Designing a minibinder against a Chloroflexota rhodanese-like domain-containing protein

Target sequence: MKHLILEVFMMKTITREELKRRLDLRERIQLVMVLKDWAFESLHIPGSVHYDSYYSLAEAAKTLSPDEEIIVYCANPACPASYRAYHFLKSLGFRNVFRYSGGIEDWMNAGYPLEGSLAGEPAWAAA

Starting binder sequence: DKEDIKRYANAFLKMVKTILEEEKALKGKDNPKFDKFDKKFDKLYKRAEKYKEKVENSKNAKKYLKQIAKIVEDLEKILDEAQ

Computed backbone of the complex, before any changes:
């Protein structure tokens, strides 16, 4: 409990506005969605990459500098996957890891661009 | 190399420990549905430690790294489904 709380407090995070700014400027970042394949296929932030396992993520990360900027996200602040991926990458020695805590939910609420099989459908495209 | 493989094994085992700490925290919040997972989590943790030893002492280190990574994912699935 105390250990988990301290790790969350010390975690580097990024806001949706700063992430959007970096993507609009085409800054070199590694944007990683840490949800399941079906979630990625359905809806993800443009420019995201997805790995089907921590092993695959670790293998891909081998080619990156420890100073590479890596941003991890999942569905929303309650989703633990991005928190776990953040600490995993830190344990591998990466120094510039950020969690986008708001995730897909926050990105959608902002009206920002999305990709995937559900992208471009009005919510409910009741339509 | 040998140092990278060792680092990866340690990182995966640390993730297993983190998931175990999350389970203990949930259990301590009067959530009895997590009590039934203690033996399974302990068994998986011990297996991950065994594989880490094999990573450090085996020419098949990549195989054992994959097995530890699988254990991490299995633990995540169990914990997330229990919530």
């Amino acid at each position: 409990m105390k250990h988990l709380i301290l790790e969350v407090f010390m975690m580097k995070t990024i806001t949706r506005e700063e992430l959007k700014r970096r993507l609009d400027l085409r800054e070199r970042i590694q944007l990683v969605m840490v949800l399941k394949d079906w979630a990625f296929e359905s809806l993800h932030i443009p420019g995201s990459v997805h790995y089907d396992s921590y092993y695959s993520l670790a293998e891909a990360a081998k080619t990156l500098s420890p100073d590479e900027e890596i941003i991890v996200y999942c569905a929303n602040p309650a989703c633990p996957a991005s928190y776990r991926a953040y600490h995993f990458l830190k344990s591998l020695g990466f120094r510039n890891v950020f969690r986008y805590s708001g995730g897909i939910e926050d990105w959608m609420n902002a009206g920002y661009p999305l990709e995937g099989s559900l992208a471009g459908e009005p919510a409910w495209a009741a339509a | 190399d040998k140092e990278d493989i060792k680092r990866y094994a340690n990182a995966f085992l640390k993730m297993v420990k983190t998931i175990l700490e999350e389970e203990k925290a949930l259990k301590g919040k009067d959530n009895p549905k997590f009590d039934k997972f203690d033996k399974k989590f302990d068994k998986l943790y011990k297996r991950a430690e065994k594989y880490k030893e094999k990573v450090e002492n085996s020419k098949n280190a990549k195989k054992y790294l994959k097995q530890i990574a699988k254990i991490v994912e299995d633990l995540e699935k169990i914990l997330d489904e229990a919530q």

All structures and binding effects here are model predictions, and experiments might show something different.

1. With the binder swap N31K, predicted binding is much stronger. Position 31, in helix 2, has no lasting contact with the target as either asparagine or lysine, so the effect is presumably indirect. Binder M15 and T18 now pack against target H87, while M15 leaves target Y54 and binder E76 loses its salt bridge to target R84. This becomes the working design.

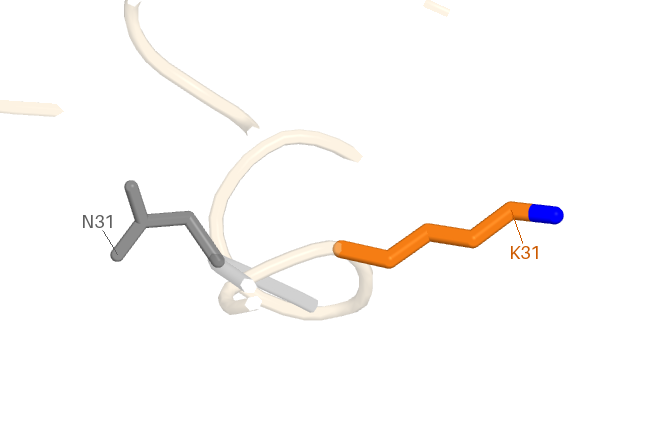
N31K, with the old binder laid onto the new pose, the old side chain gray and the new one orange; target residues would be blue, but none is close enough to draw. Throughout, dashed lines are the polar contacts of just the one model drawn; the discussion ignores those that don't recur across predictions.

2. F12A/Q67K is computed to be strongly unfavorable. Binder F12, in helix 1, lies against target Y54, Y55 and F88, whereas Q67, in helix 3, has no regular partner. The variant cannot be placed reliably on the target. Removing a ring from an aromatic patch could be costly, but this pair does not separate the two swaps, and neither is kept.

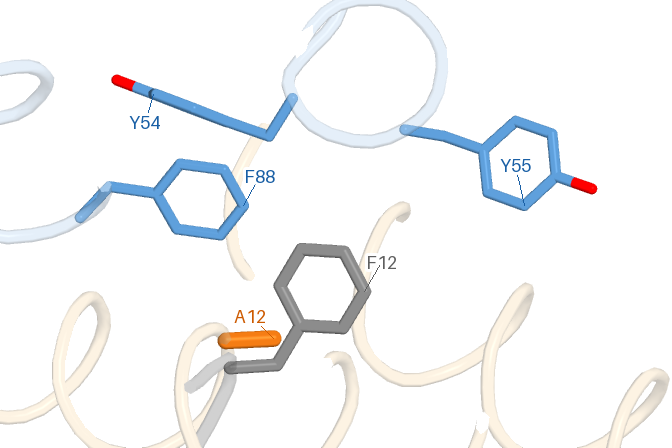
F12A beside target Y54, Y55 and F88.

3. Predicted affinity falls sharply with L65Y/E76D, both in helix 3. In the working design, L65 rests on target Y55, and E76 hydrogen-bonds to target Y54 while packing against it and R84. No dependable bound arrangement emerges for the variant. Tyrosine may crowd the first site, or the shorter aspartate may fall short at the second. Both swaps are dropped.

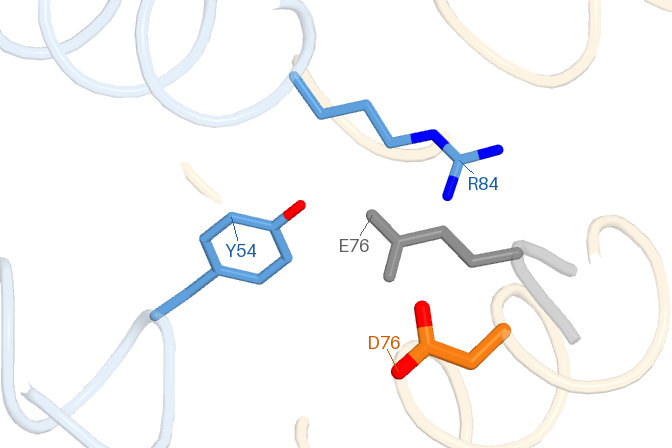
E76D near target Y54 and R84, with the variant laid onto the earlier design's pose.

4. F12A/A69D is favored by the calculation. Alanine 12 gives up the phenylalanine's broad aromatic contact and only grazes target F88, while position 69, in helix 3, stays out of steady contact. The binder shifts: its R7 takes over from its Y8 in hydrogen-bonding to the backbone of target A58 and packing on L92, and its D4 approaches the like-charged target E59. F12 is thus dispensable here, perhaps because the smaller residue allows a different seating, though neither swap can claim the gain alone. Both enter the working design.

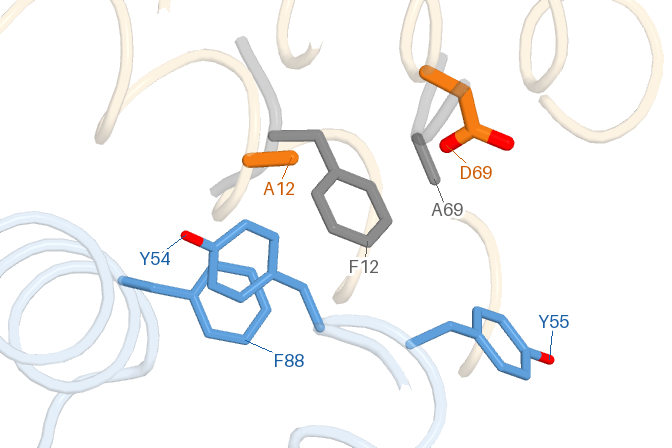
F12A/A69D, shown with target Y54, Y55 and F88.

5. T18D/N60D leaves predicted binding about the same. In helix 1, T18 packs against target H87, and its aspartate replacement only brushes H87 and S91. Loop position 60 has no steady target partner before or after. The threonine contact appears to matter little, and the working design is unchanged.

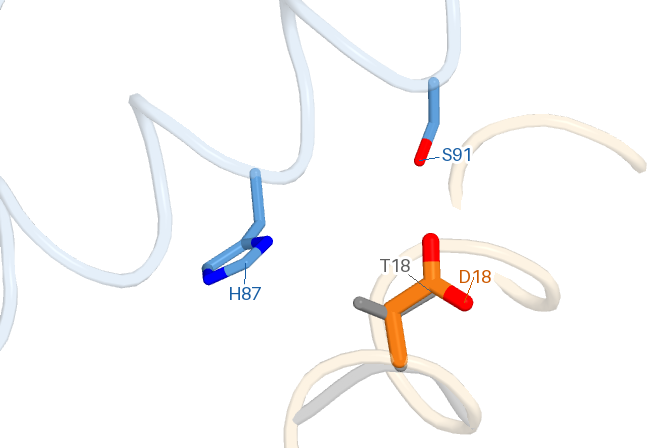
T18D beside target H87 and S91.

6. For T18D/Q67K/D69A, predicted binding is much weaker, and the swaps are discarded. The modelled complex is too uncertain to interpret. Of the three original residues, only T18 has a steady contact, with target H87, and its replacement was tolerated in design 5. Suspicion therefore falls on the two helix 3 swaps, although contacts offer no explanation.

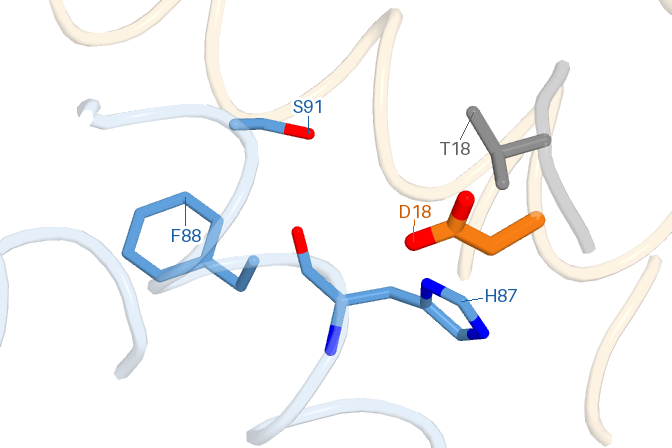
T18D near target H87, F88 and S91, with the variant laid onto the earlier design's pose.

7. Q67K alone is strongly disfavored by the calculation. Neither side chain holds on to the target, yet the binder moves. Its R7 and M15 lose their hydrogen bonds to target A58 and S91, respectively. In exchange, binder Y8 meets target A58, and binder E22 packs on target Y83 and forms a salt bridge with R84. The new contacts apparently do not make up for the old, and the swap is set aside.

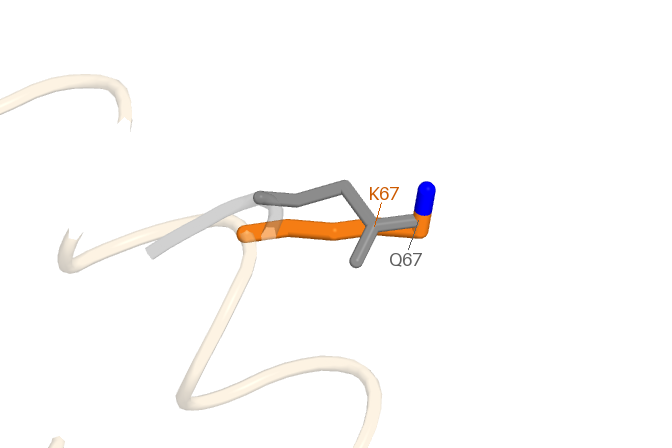
Q67K, with no target residue close enough to draw.

8. Predicted affinity is essentially unchanged by D30N. This swap removes a negative charge from a binder loop while preserving the side chain's shape. Neither residue engages the target, which fits the neutral result. The working design retains D30.

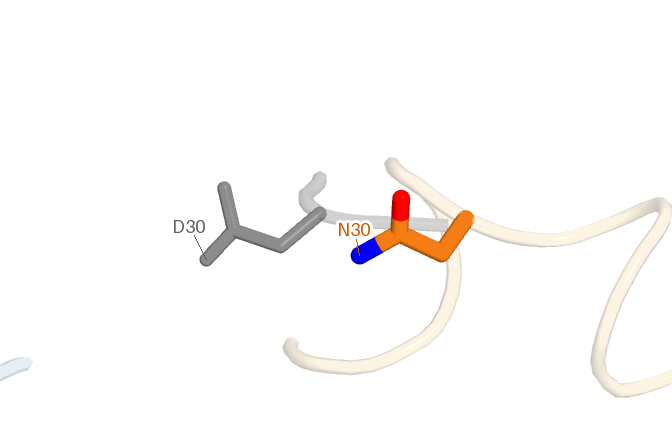
D30N, with the old binder laid onto the new pose and no target residue near enough to draw.

9. A12E/E76R/L79I brings a large fall in predicted affinity, with no trustworthy pose. Binder E76 and L79 both pack against target R84, and E76 also pairs with its charge. Arginine at 76 would turn that attraction into repulsion, while glutamate at 12 would put a charge beside the ring of target F88. Either could hurt, as could the altered branching at 79. None is adopted.

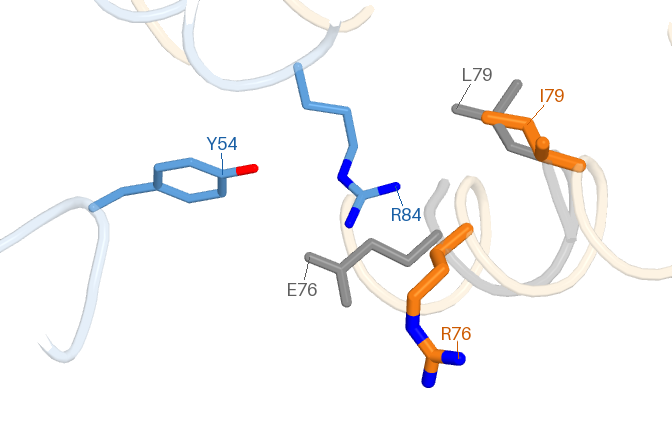
E76R/L79I near target Y54 and R84, with the variant laid onto the earlier design's pose.

10. Predicted binding is stronger with T18D/N60D/Q67K. Again, D18 only skims target H87 and S91, and positions 60 and 67 have no steady contacts. Elsewhere, binder D4 and L65 gain packing on target Y55, and binder E76 gains a hydrogen bond to target Y54 while ceasing to pack on R84. Closer engagement of the two tyrosines may explain the gain. Notice that T18D/N60D was neutral and Q67K alone was strongly unfavorable: their computed effects do not simply add. All three join the working design.

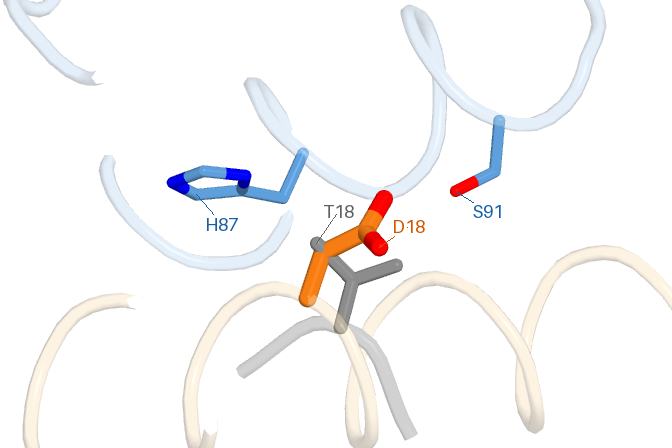
T18D with target H87 and S91.

11. R7Y/Y8V/A11M is computed to be highly unfavorable, and the binder finds no convincing placement. These helix 1 positions all serve the interface. R7 hydrogen-bonds to the backbone of target A58 and packs on L92, Y8 lies against target Y54, Y55 and F88, and A11 fits against target F88, S91 and L92. The swaps remove an arginine, shrink an aromatic residue and enlarge a small one, so the blame cannot be assigned. The original residues stay.

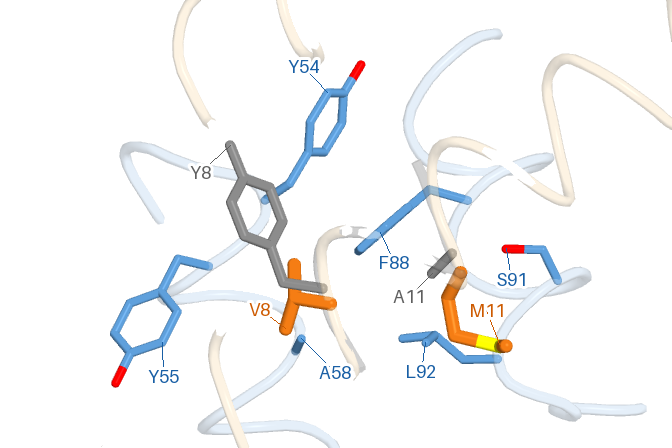
Y8V/A11M among target Y54, Y55, A58, F88, S91 and L92.

12. L26W makes predicted binding far weaker and is not retained. Binder L26, in helix 1, makes only glancing contact with target L6, and the larger tryptophan finds no stable partner. Binder D4 and L65 lose their packing on target Y55, and binder E76 loses its hydrogen bond to target Y54. A marginal position thus seems able to affect the seating of distant residues.

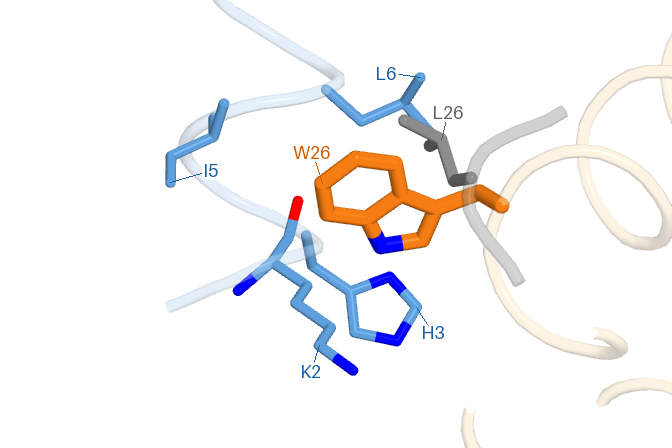
L26W near target K2, H3, I5 and L6.

13. With A11L/A25V, predicted affinity falls steeply and the binder's position becomes uncertain. Both alanines face the target from helix 1: A11 meets F88, S91 and L92, and A25 meets F9. A larger hydrophobic residue helps only where there is room, and one or both sites may have none. The working design keeps both alanines.

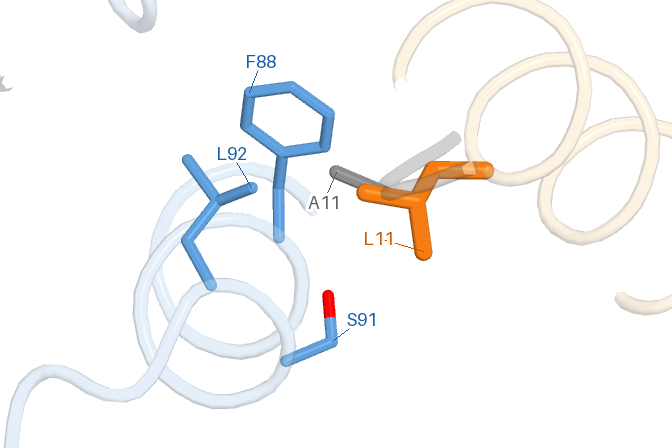
A11L beside target F88, S91 and L92.

14. The calculation disfavors L26E/K29E/L65K. Glutamate 26 loses the slight contact with target L6, and loop position 29 remains unengaged. Lysine 65 still packs on target Y55, plausibly through its hydrocarbon stem. Binder E23 gains a hydrogen bond to target Y83, but binder D4 leaves target Y55, and binder E76 trades its contacts with target Y54 for packing on R84. A looser hold on the tyrosines may be the cost, and the swaps are left behind.

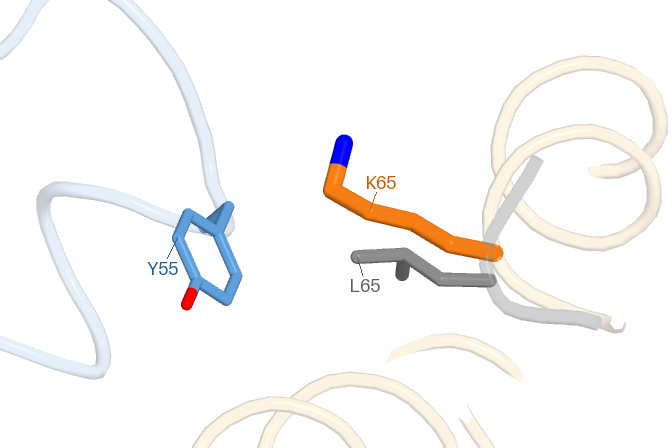
L65K beside target Y55, with the old binder laid onto the new pose.

15. Predicted binding is much weaker for D1K/E22T/L26I. Lysine 1 loses the aspartate's faint contacts with target Y55 and K62. In helix 1, threonine 22 still packs on target F9 but lacks the glutamate's hydrogen bonds to Y83 and H87, probably because it is too short. Isoleucine 26 picks up F9, and binder E23 bonds to target Y83, yet binder D4, L65 and V72 lose their packing on the target's Y54 and Y55 patch. Nothing is carried forward.

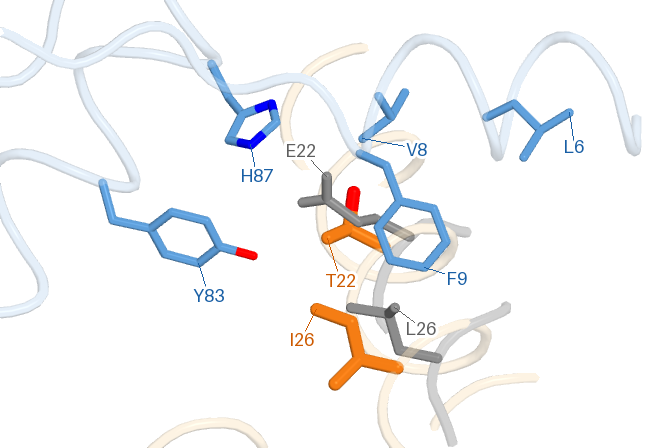
E22T/L26I with target L6, V8, F9, Y83 and H87.

16. V72R is heavily disfavored by the calculation, which yields no reliable complex. Binder V72, in helix 3, presents a compact nonpolar surface to target Y54. Arginine can pair well with an aromatic ring, but here its length or charge is probably hard to accommodate. Valine stays.

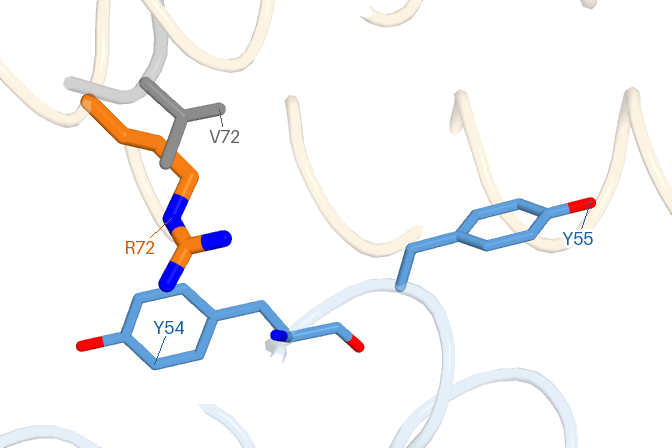
V72R near target Y54 and Y55, with the variant laid onto the earlier design's pose.

17. A11P lowers predicted affinity greatly. Proline keeps the alanine's contacts with target F88, S91 and L92. However, binder R7 loses its hold on target A58 and L92, and the backbone of binder M15 no longer hydrogen-bonds to target S91. Proline's ring is bulkier than a methyl group and prevents a normal helical hydrogen bond, so it may displace these neighbors. The swap is rejected.

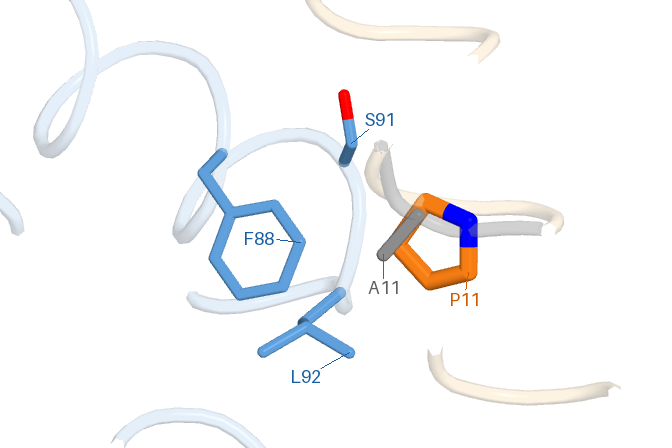
A11P against target F88, S91 and L92.

18. A12I/L26Q is computed to be very unfavorable and is not kept. Isoleucine 12 packs on target Y54 and F88, more than alanine does, while glutamine 26 loses the light touch on target L6. Binder R7 loses its bond to target A58, and binder D4 and L65 come off target Y55. Added contact at one site need not help the whole interface, though position 12 may be blameless, since every variant altering L26 has weaker predicted binding.

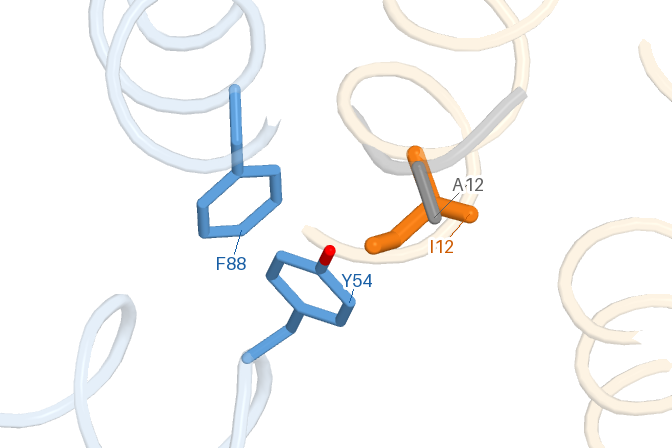
A12I beside target Y54 and F88.

Design 10 is the best overall, with much stronger predicted binding than the start and a confidently modelled interface. It carries F12A/T18D/N31K/N60D/Q67K/A69D.

Final binder sequence: DKEDIKRYANAALKMVKDILEEEKALKGKDKPKFDKFDKKFDKLYKRAEKYKEKVENSKDAKKYLKKIDKIVEDLEKILDEAQ

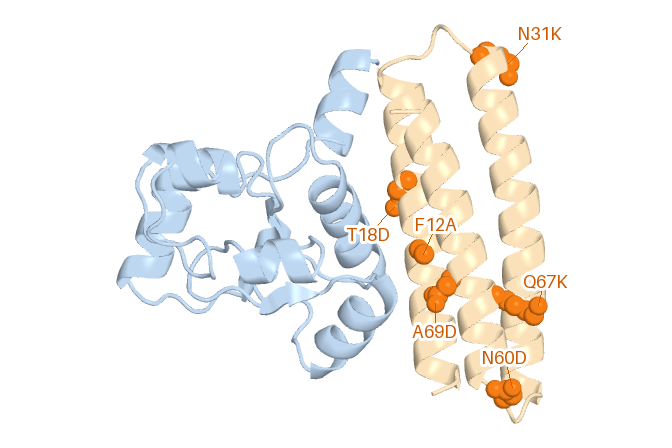
The whole final complex, with the target pale blue, the binder pale orange and side chains that differ from the start as orange spheres.

The predictions favor a binder that covers the target's aromatic patch of Y54, Y55 and F88 with helices 1 and 3. In the final model, binder Y8 supplies an aromatic ring, M15 a flexible hydrophobic chain, and L65 and V72 aliphatic packing. Small alanines suit position 11, against target F88, S91 and L92, and appear to suit position 25, against target F9. Alanine also suffices at 12 in this setting.

Around that patch, the favored design uses polar side chains of suitable reach and charge. Binder R7 bonds to the backbone of target A58, D4 pairs with target K62, and E22 bonds to target Y83 and H87. Target R84 is met by the acidic binder residues E76 and D80, with I19 and L79 packing against it and Q83 adding a hydrogen bond. E76 also bonds to target Y54. Most of these preferences are inferred from contacts and combined swaps.

The clearest computed warnings are against proline at 11, arginine at 72 and tryptophan at 26, where leucine fares best. Grouped swaps also argue against enlarging A11, shortening E22, and shortening E76 or reversing its charge. Finally, the predictions favor judging swaps away from the interface in combination, since lysine 67 is unfavorable alone yet belongs to the best design alongside D18 and D60.